# Mutating a nanobody against a double-stranded RNA-binding domain

The target is the DRBM domain of interferon-inducible double-stranded RNA-dependent protein kinase activator A homolog B, from Xenopus laevis.

Target sequence: TPIQLLHEFGTKTGNHPVYTLEKAEGQAHNPSFTFRLVIGDITSLGEGPSKKTPKQKAAEFALNILRG

Starting nanobody, numbered sequentially along the chain: EVQLVESGGGVVQPGRSLRLSCAASGFTISYYAMHWVRQAPGKGLEWIGNIGLNGGTEYNPSLKSLVTISRDDSTNTLYLQMNSLRAEDTAIYYCARLGYSVTPHGVTLSGGYWGKGTLVTVSS

Predicted complex (target, then binder):
Amino acid sequence: TPIQLLHEFGTKTGNHPVYTLEKAEGQAHNPSFTFRLVIGDITSLGEGPSKKTPKQKAAEFALNILRG
Amino acid sequence: EVQLVESGGGVVQPGRSLRLSCAASGFTISYYAMHWVRQAPGKGLEWIGNIGLNGGTEYNPSLKSLVTISRDDSTNTLYLQMNSLRAEDTAIYYCARLGYSVTPHGVTLSGGYWGKGTLVTVSS
């Protein structure tokens, strides 16, 4: 998974990923979560209706940048 | 201290090739995406391309056939090979380690560490 790959990248390079729940908003039936990922020179935001999806999306975006 | 130093610029004739170098210090170049950017006289910055950690490259589509970015990890040096140079390629060429802000709506490049640039003049 992207999250595991970024963990391995952090172990190899010392640039460890840091995830922060930045925002949780909306109503119980329509929630919106935003996670912020910082890794090296990248700040990546993922959004979604659960806490899992935004974290994975943020990781995917960062991984795509790192690969070039 | 992070430093980037470009070299290899100068005056070249149209149709010729030129290789620019960027010596990096204060960080391991292969742990970061590295970029080349240029600025023609009186114009804004134009992104040329990048090289990622695994050596993968991405280029500005308008320049893709003319440029190649490479990296020598043993010397911590980034390169830009330019072929079939034209007068419109006259610019100051910068290497940079840029910051990325990535959202579901797009990617923004900003800030980062920049070299002082090297001037390339393409003139007959």

All structures and binding changes here come from computed predictions of each variant's interface, not from measurements.

## Proline in place of Leu53

Q: What does proline in place of Leu53 do in the binder's CDR2 loop?

A: It is predicted to be strongly beneficial, and this mutant replaces the starting design as the reference, on which later mutations are made and judged. Proline keeps leucine's contacts with the target's helical residues Phe9 and Leu66, though a backbone hydrogen bond to Leu66 disappears. The contacts alone don't explain the gain, but the ring may stiffen the loop in a useful shape.

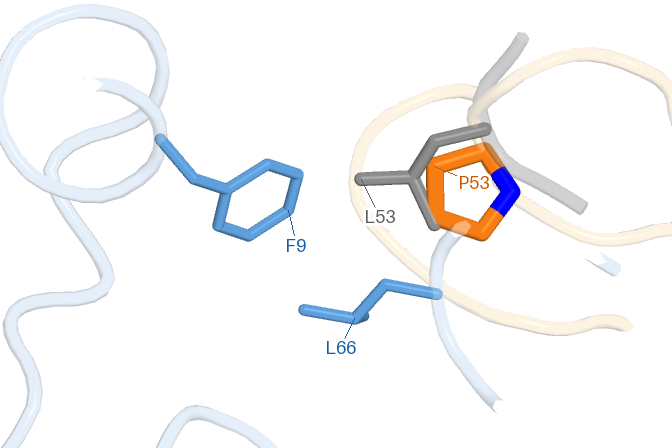
Proline (orange) in place of Leu53 (gray), with target Phe9 and Leu66 (blue). These views use one predicted model apiece and draw its polar contacts as dashes; some don't hold up in repeat predictions, and the text doesn't count them.

## Glutamine in place of Tyr100

Q: How does glutamine fare in place of Tyr100, in CDR3?

A: The mutant ranks far worse than the reference. Tyrosine lies against target Ile42 and Ile65 while its backbone hydrogen-bonds to Asp41 and Thr43. Polar glutamine probably suits those isoleucines poorly, although the mutant cannot be placed reliably on the target.

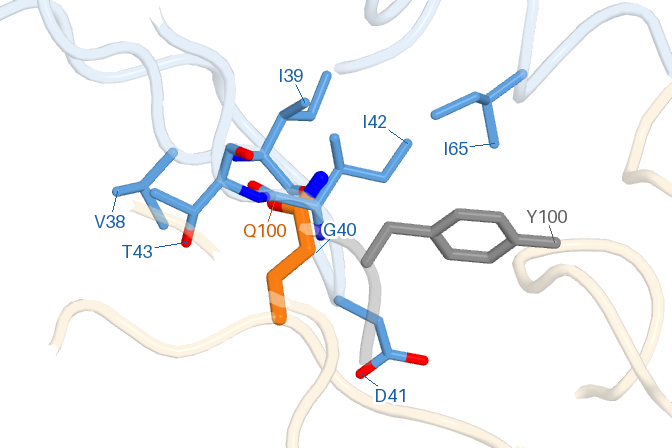
Glutamine in place of Tyr100, overlaid on the reference pose near target Asp41, Ile42, Thr43 and Ile65.

## Glutamine in place of Tyr31

Q: What about glutamine in place of Tyr31, in CDR1?

A: Binding is predicted to be much weaker. Tyrosine rests on target Thr13, and glutamine may lack the broad face needed to cover it. The mutant's own contacts are too uncertain to read.

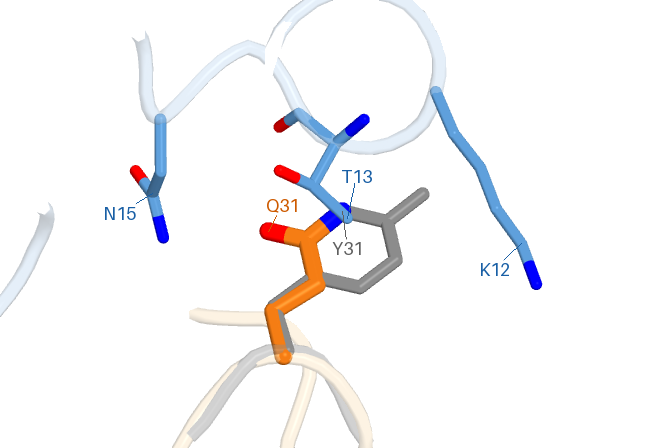
Glutamine in place of Tyr31, overlaid on the reference pose near target Lys12, Thr13 and Asn15.

## Glutamine in place of Tyr32

Q: Next door in CDR1, what follows from glutamine in place of Tyr32?

A: This mutation is predicted to be strongly deleterious. In the reference, Tyr32 hydrogen-bonds to target Asn15 and touches both Asn15 and Asp41. Glutamine can form hydrogen bonds too, but may not span both residues. No dependable binding geometry emerges to check this.

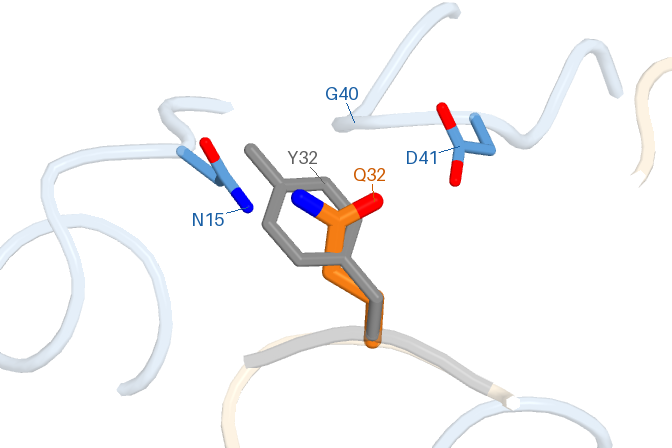
Glutamine in place of Tyr32, overlaid on the reference pose near target Asn15, Gly40 and Asp41.

## Arginine in place of Tyr31

Q: How does positively charged arginine do in place of the binder's Tyr31?

A: It ranks far worse, and the mutant's placement is uncertain. As with glutamine, a flexible polar side chain seems a poor substitute for the ring against target Thr13.

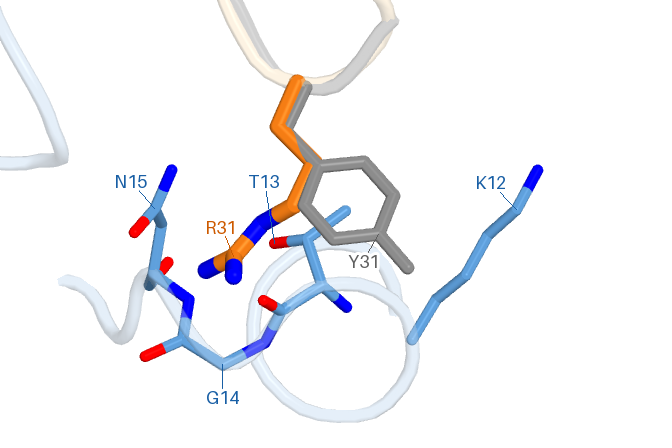
Arginine in place of Tyr31, overlaid on the reference pose near target Lys12, Thr13 and Asn15.

## Phenylalanine in place of Tyr31

Q: And phenylalanine in place of the binder's Tyr31?

A: The change is predicted to be neutral, so the reference keeps tyrosine. Phenylalanine meets target Thr13 just as tyrosine does. Together with the glutamine and arginine mutants, this suggests that the aromatic ring matters and its hydroxyl is dispensable.

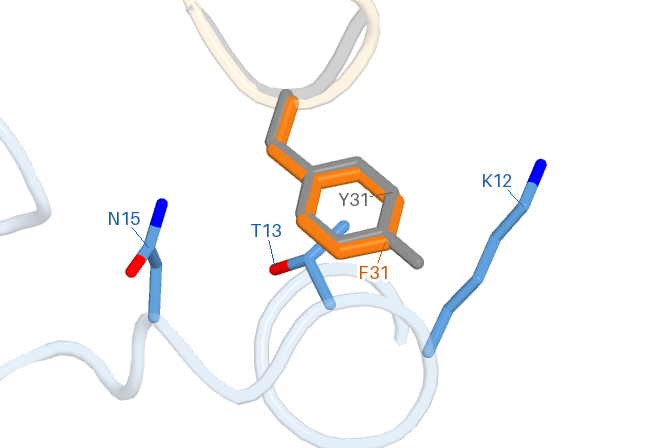
Phenylalanine in place of Tyr31, with target Lys12, Thr13 and Asn15.

## Asparagine in place of Tyr100

Q: Back in CDR3, what happens with asparagine in place of Tyr100?

A: The mutant is predicted to bind far more weakly. Its modelled position is unreliable, but a short amide is unlikely to cover target Ile42 and Ile65 as tyrosine does.

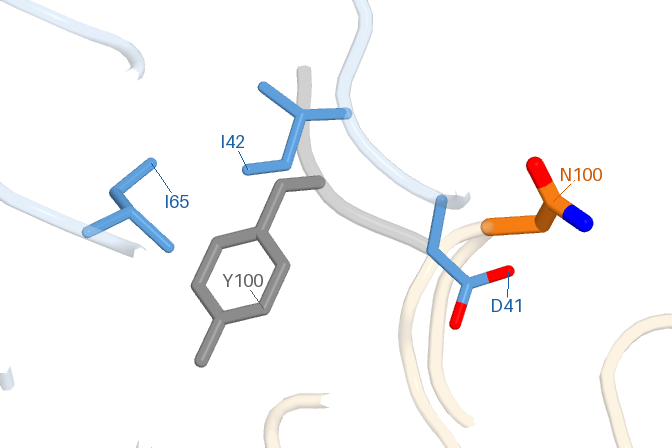
Asparagine in place of Tyr100, overlaid on the reference pose near target Asp41, Ile42 and Ile65.

## Leucine in place of Ser101

Q: What is the effect of leucine in place of Ser101, in CDR3?

A: The mutant ranks better and becomes the reference. Serine only grazes Thr43 on a target strand, whereas leucine settles against it, and the binder's Thr103 gains contact with target Leu45. The larger nonpolar side chain probably buries more of the strand's surface.

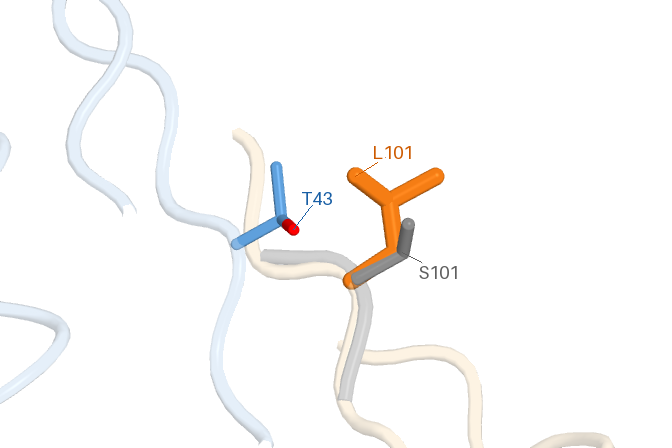
Leucine in place of Ser101, with target Thr43.

## Methionine in place of Thr103

Q: Further along CDR3, how does methionine fare in place of Thr103?

A: It is predicted to be strongly deleterious. Compact, branched threonine sits against target Leu45, where a longer side chain may not fit. That remains a guess, since the mutant has no trustworthy pose.

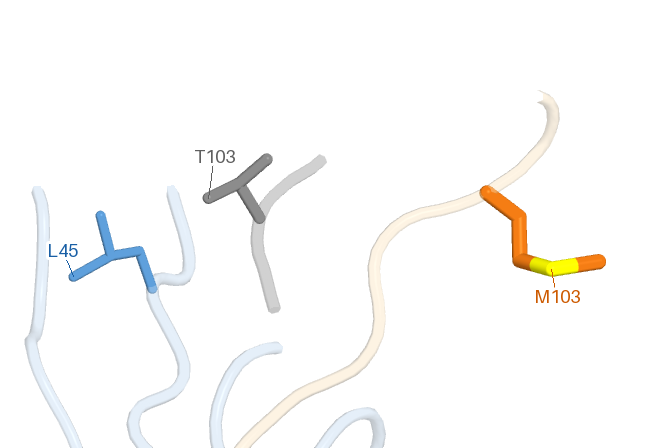
Methionine in place of Thr103, overlaid on the reference pose near target Leu45.

## Glutamine in place of Tyr100, beside Leu101

Q: With Leu101 now in the binder, what does glutamine in place of Tyr100 do?

A: It again ranks far worse. This time the contacts can be read: the backbone hydrogen bonds to target Asp41 and Thr43 survive, but packing against Ile42 and Ile65 is lost. The binder's Leu101 picks up target Leu45, apparently too little to compensate. This points to nonpolar packing as the tyrosine side chain's main contribution.

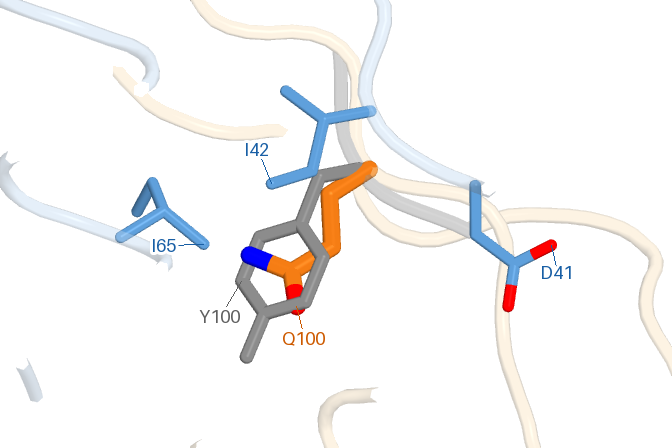
Glutamine in place of Tyr100, with target Asp41, Ile42 and Ile65.

## Alanine in place of Tyr100, threonine in place of Leu101

Q: What if CDR3 takes both alanine in place of Tyr100 and threonine in place of Leu101?

A: Much weaker binding is predicted. The mutations shrink side chains that cover target Ile42, Ile65 and Thr43, and the resulting complex is too uncertain to interpret. Losing the ring would fit the other mutants at position 100, but the two effects cannot be separated.

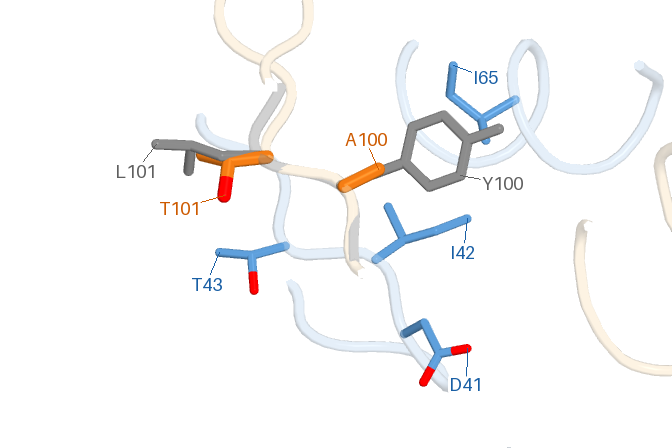
Alanine in place of Tyr100 and threonine in place of Leu101, with target Asp41, Ile42, Thr43 and Ile65.

## Valine in place of Pro104

Q: How does CDR3 respond to valine in place of Pro104?

A: The mutant ranks far worse. Proline contacts target Glu47, while valine's contacts cannot be assigned with confidence. Proline's restricted backbone may hold a bend that valine cannot maintain.

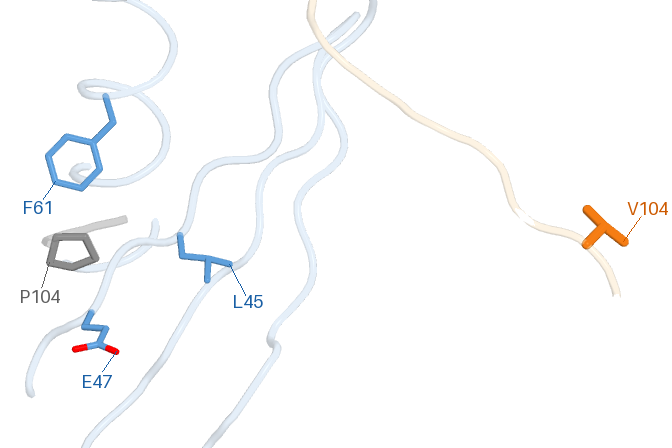
Valine in place of Pro104, overlaid on the reference pose near target Leu45, Glu47 and Phe61.

## Leucine in place of Asn54

Q: In CDR2, what comes of leucine in place of Asn54?

A: This mutant is predicted to bind more tightly and is the new reference. Asparagine hardly reaches target Leu66 and Arg67. Leucine presses against both, as well as Phe9, and its backbone hydrogen-bonds to Leu66. The binder's Gly56 also gains a backbone hydrogen bond to target Arg67. A nonpolar side chain plausibly draws the loop closer to this largely hydrophobic patch.

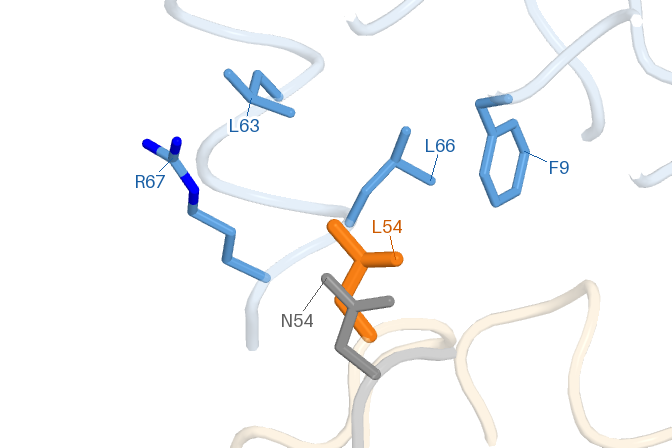
Leucine in place of Asn54, with target Phe9, Leu63, Leu66 and Arg67.

## Serine in place of Thr103, proline in place of Val107

Q: How do serine in place of Thr103 and proline in place of Val107 fare together in CDR3?

A: The pair is predicted to be deleterious. Proline keeps valine's contact with target Ile65, but serine only brushes Leu45 and Phe61, where threonine sits snugly on Leu45. The binder's Leu101 gains contact with target Leu45, while its Pro104 loses target Glu47. Looser packing may be responsible, though neither mutation is tested alone.

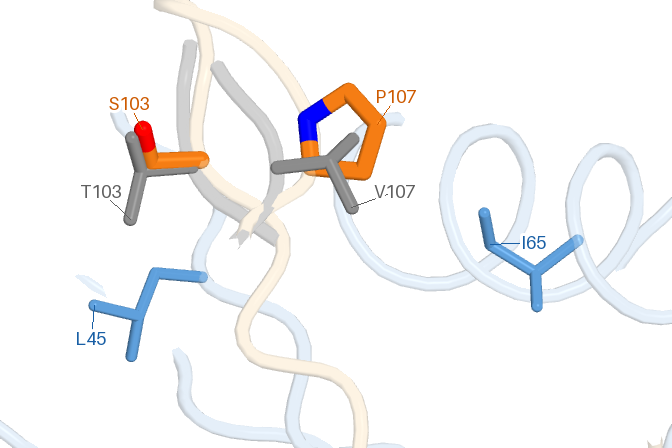
Serine in place of Thr103 and proline in place of Val107, with target Leu45 and Ile65.

## Alanine in place of Gly52, lysine in place of Gly99

Q: What happens with alanine in place of Gly52 in CDR2, plus lysine in place of Gly99 in CDR3?

A: The double mutant ranks better and takes over as the reference. Both glycines make only marginal contact. Alanine now leans on target Arg67, and lysine forms a salt bridge with target Asp41, which already pairs with the binder's Arg97. The added packing, the charge pairing or both could account for the gain.

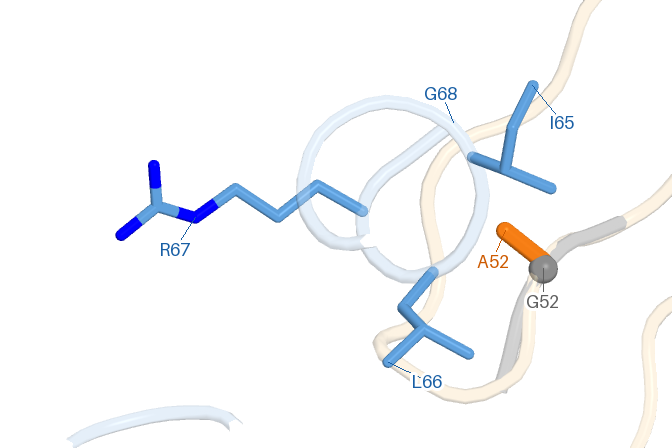
Alanine in place of Gly52, with target Ile65, Leu66, Arg67 and Gly68.

## Phenylalanine in place of Tyr100

Q: What does phenylalanine do in place of the binder's Tyr100?

A: It ranks about the same, and tyrosine stays. Phenylalanine preserves the backbone hydrogen bonds to target Asp41 and Thr43 and the packing against Ile42 and Ile65. Given the glutamine and asparagine results, the ring appears to count for much more than the hydroxyl.

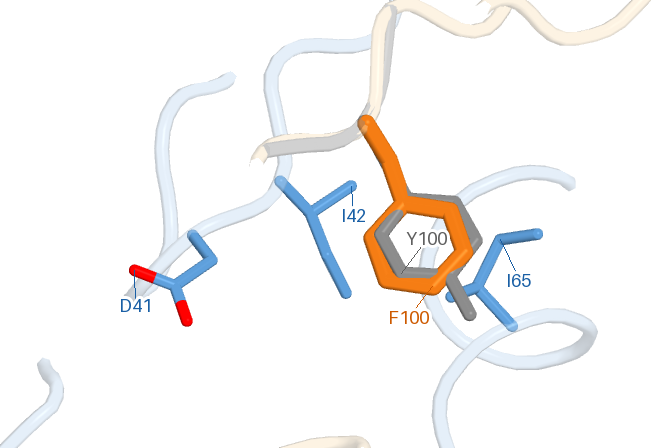
Phenylalanine in place of Tyr100, with target Asp41, Ile42 and Ile65.

## What this target wants from a binder

The best design carries Ala52, Pro53, Leu54, Lys99 and Leu101. It ranks far better than the start, and its interface is predicted with confidence.

Final sequence: EVQLVESGGGVVQPGRSLRLSCAASGFTISYYAMHWVRQAPGKGLEWIGNIAPLGGTEYNPSLKSLVTISRDDSTNTLYLQMNSLRAEDTAIYYCARLKYLVTPHGVTLSGGYWGKGTLVTVSS

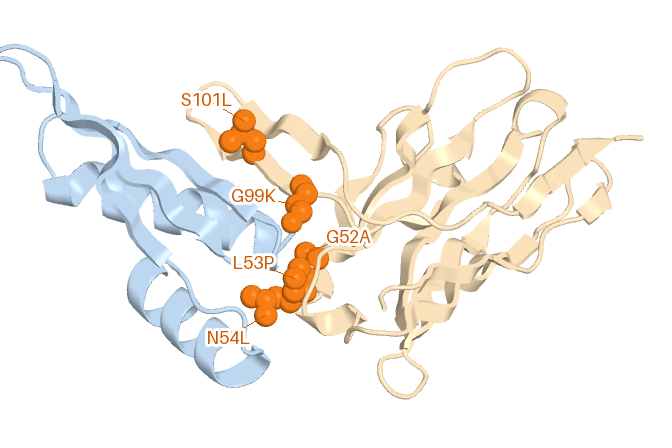
The final complex, with the target in pale blue, the binder in pale orange and side chains that differ from the start as orange spheres.

The predictions favor a CDR3 that runs alongside the target's strand, with binder Tyr100 and Val102 making backbone hydrogen bonds to target Asp41, Thr43 and Leu45. Their side chains cover the target's hydrophobic Ile42, Phe61 and Ile65. On the binder, the preferred choices are an aromatic ring at 100, leucine over serine at 101, threonine at 103 and proline at 104. Its positively charged Arg97 and Lys99 complement target Asp41.

In CDR2, the predictions favor nonpolar Pro53 and Leu54 against the patch formed by target Phe9, Leu66 and Arg67. The binder's Ala52 adds contact there, though its predicted benefit is seen only together with Lys99. In CDR1, they favor an aromatic residue at 31 over target Thr13, and tyrosine at 32 reaching target Asn15 and Asp41.

The changes to avoid, by these predictions, are flexible polar replacements for the binder's rings at 31, 32 and 100, methionine at 103, valine at 104, and the pairing of Ser103 with Pro107.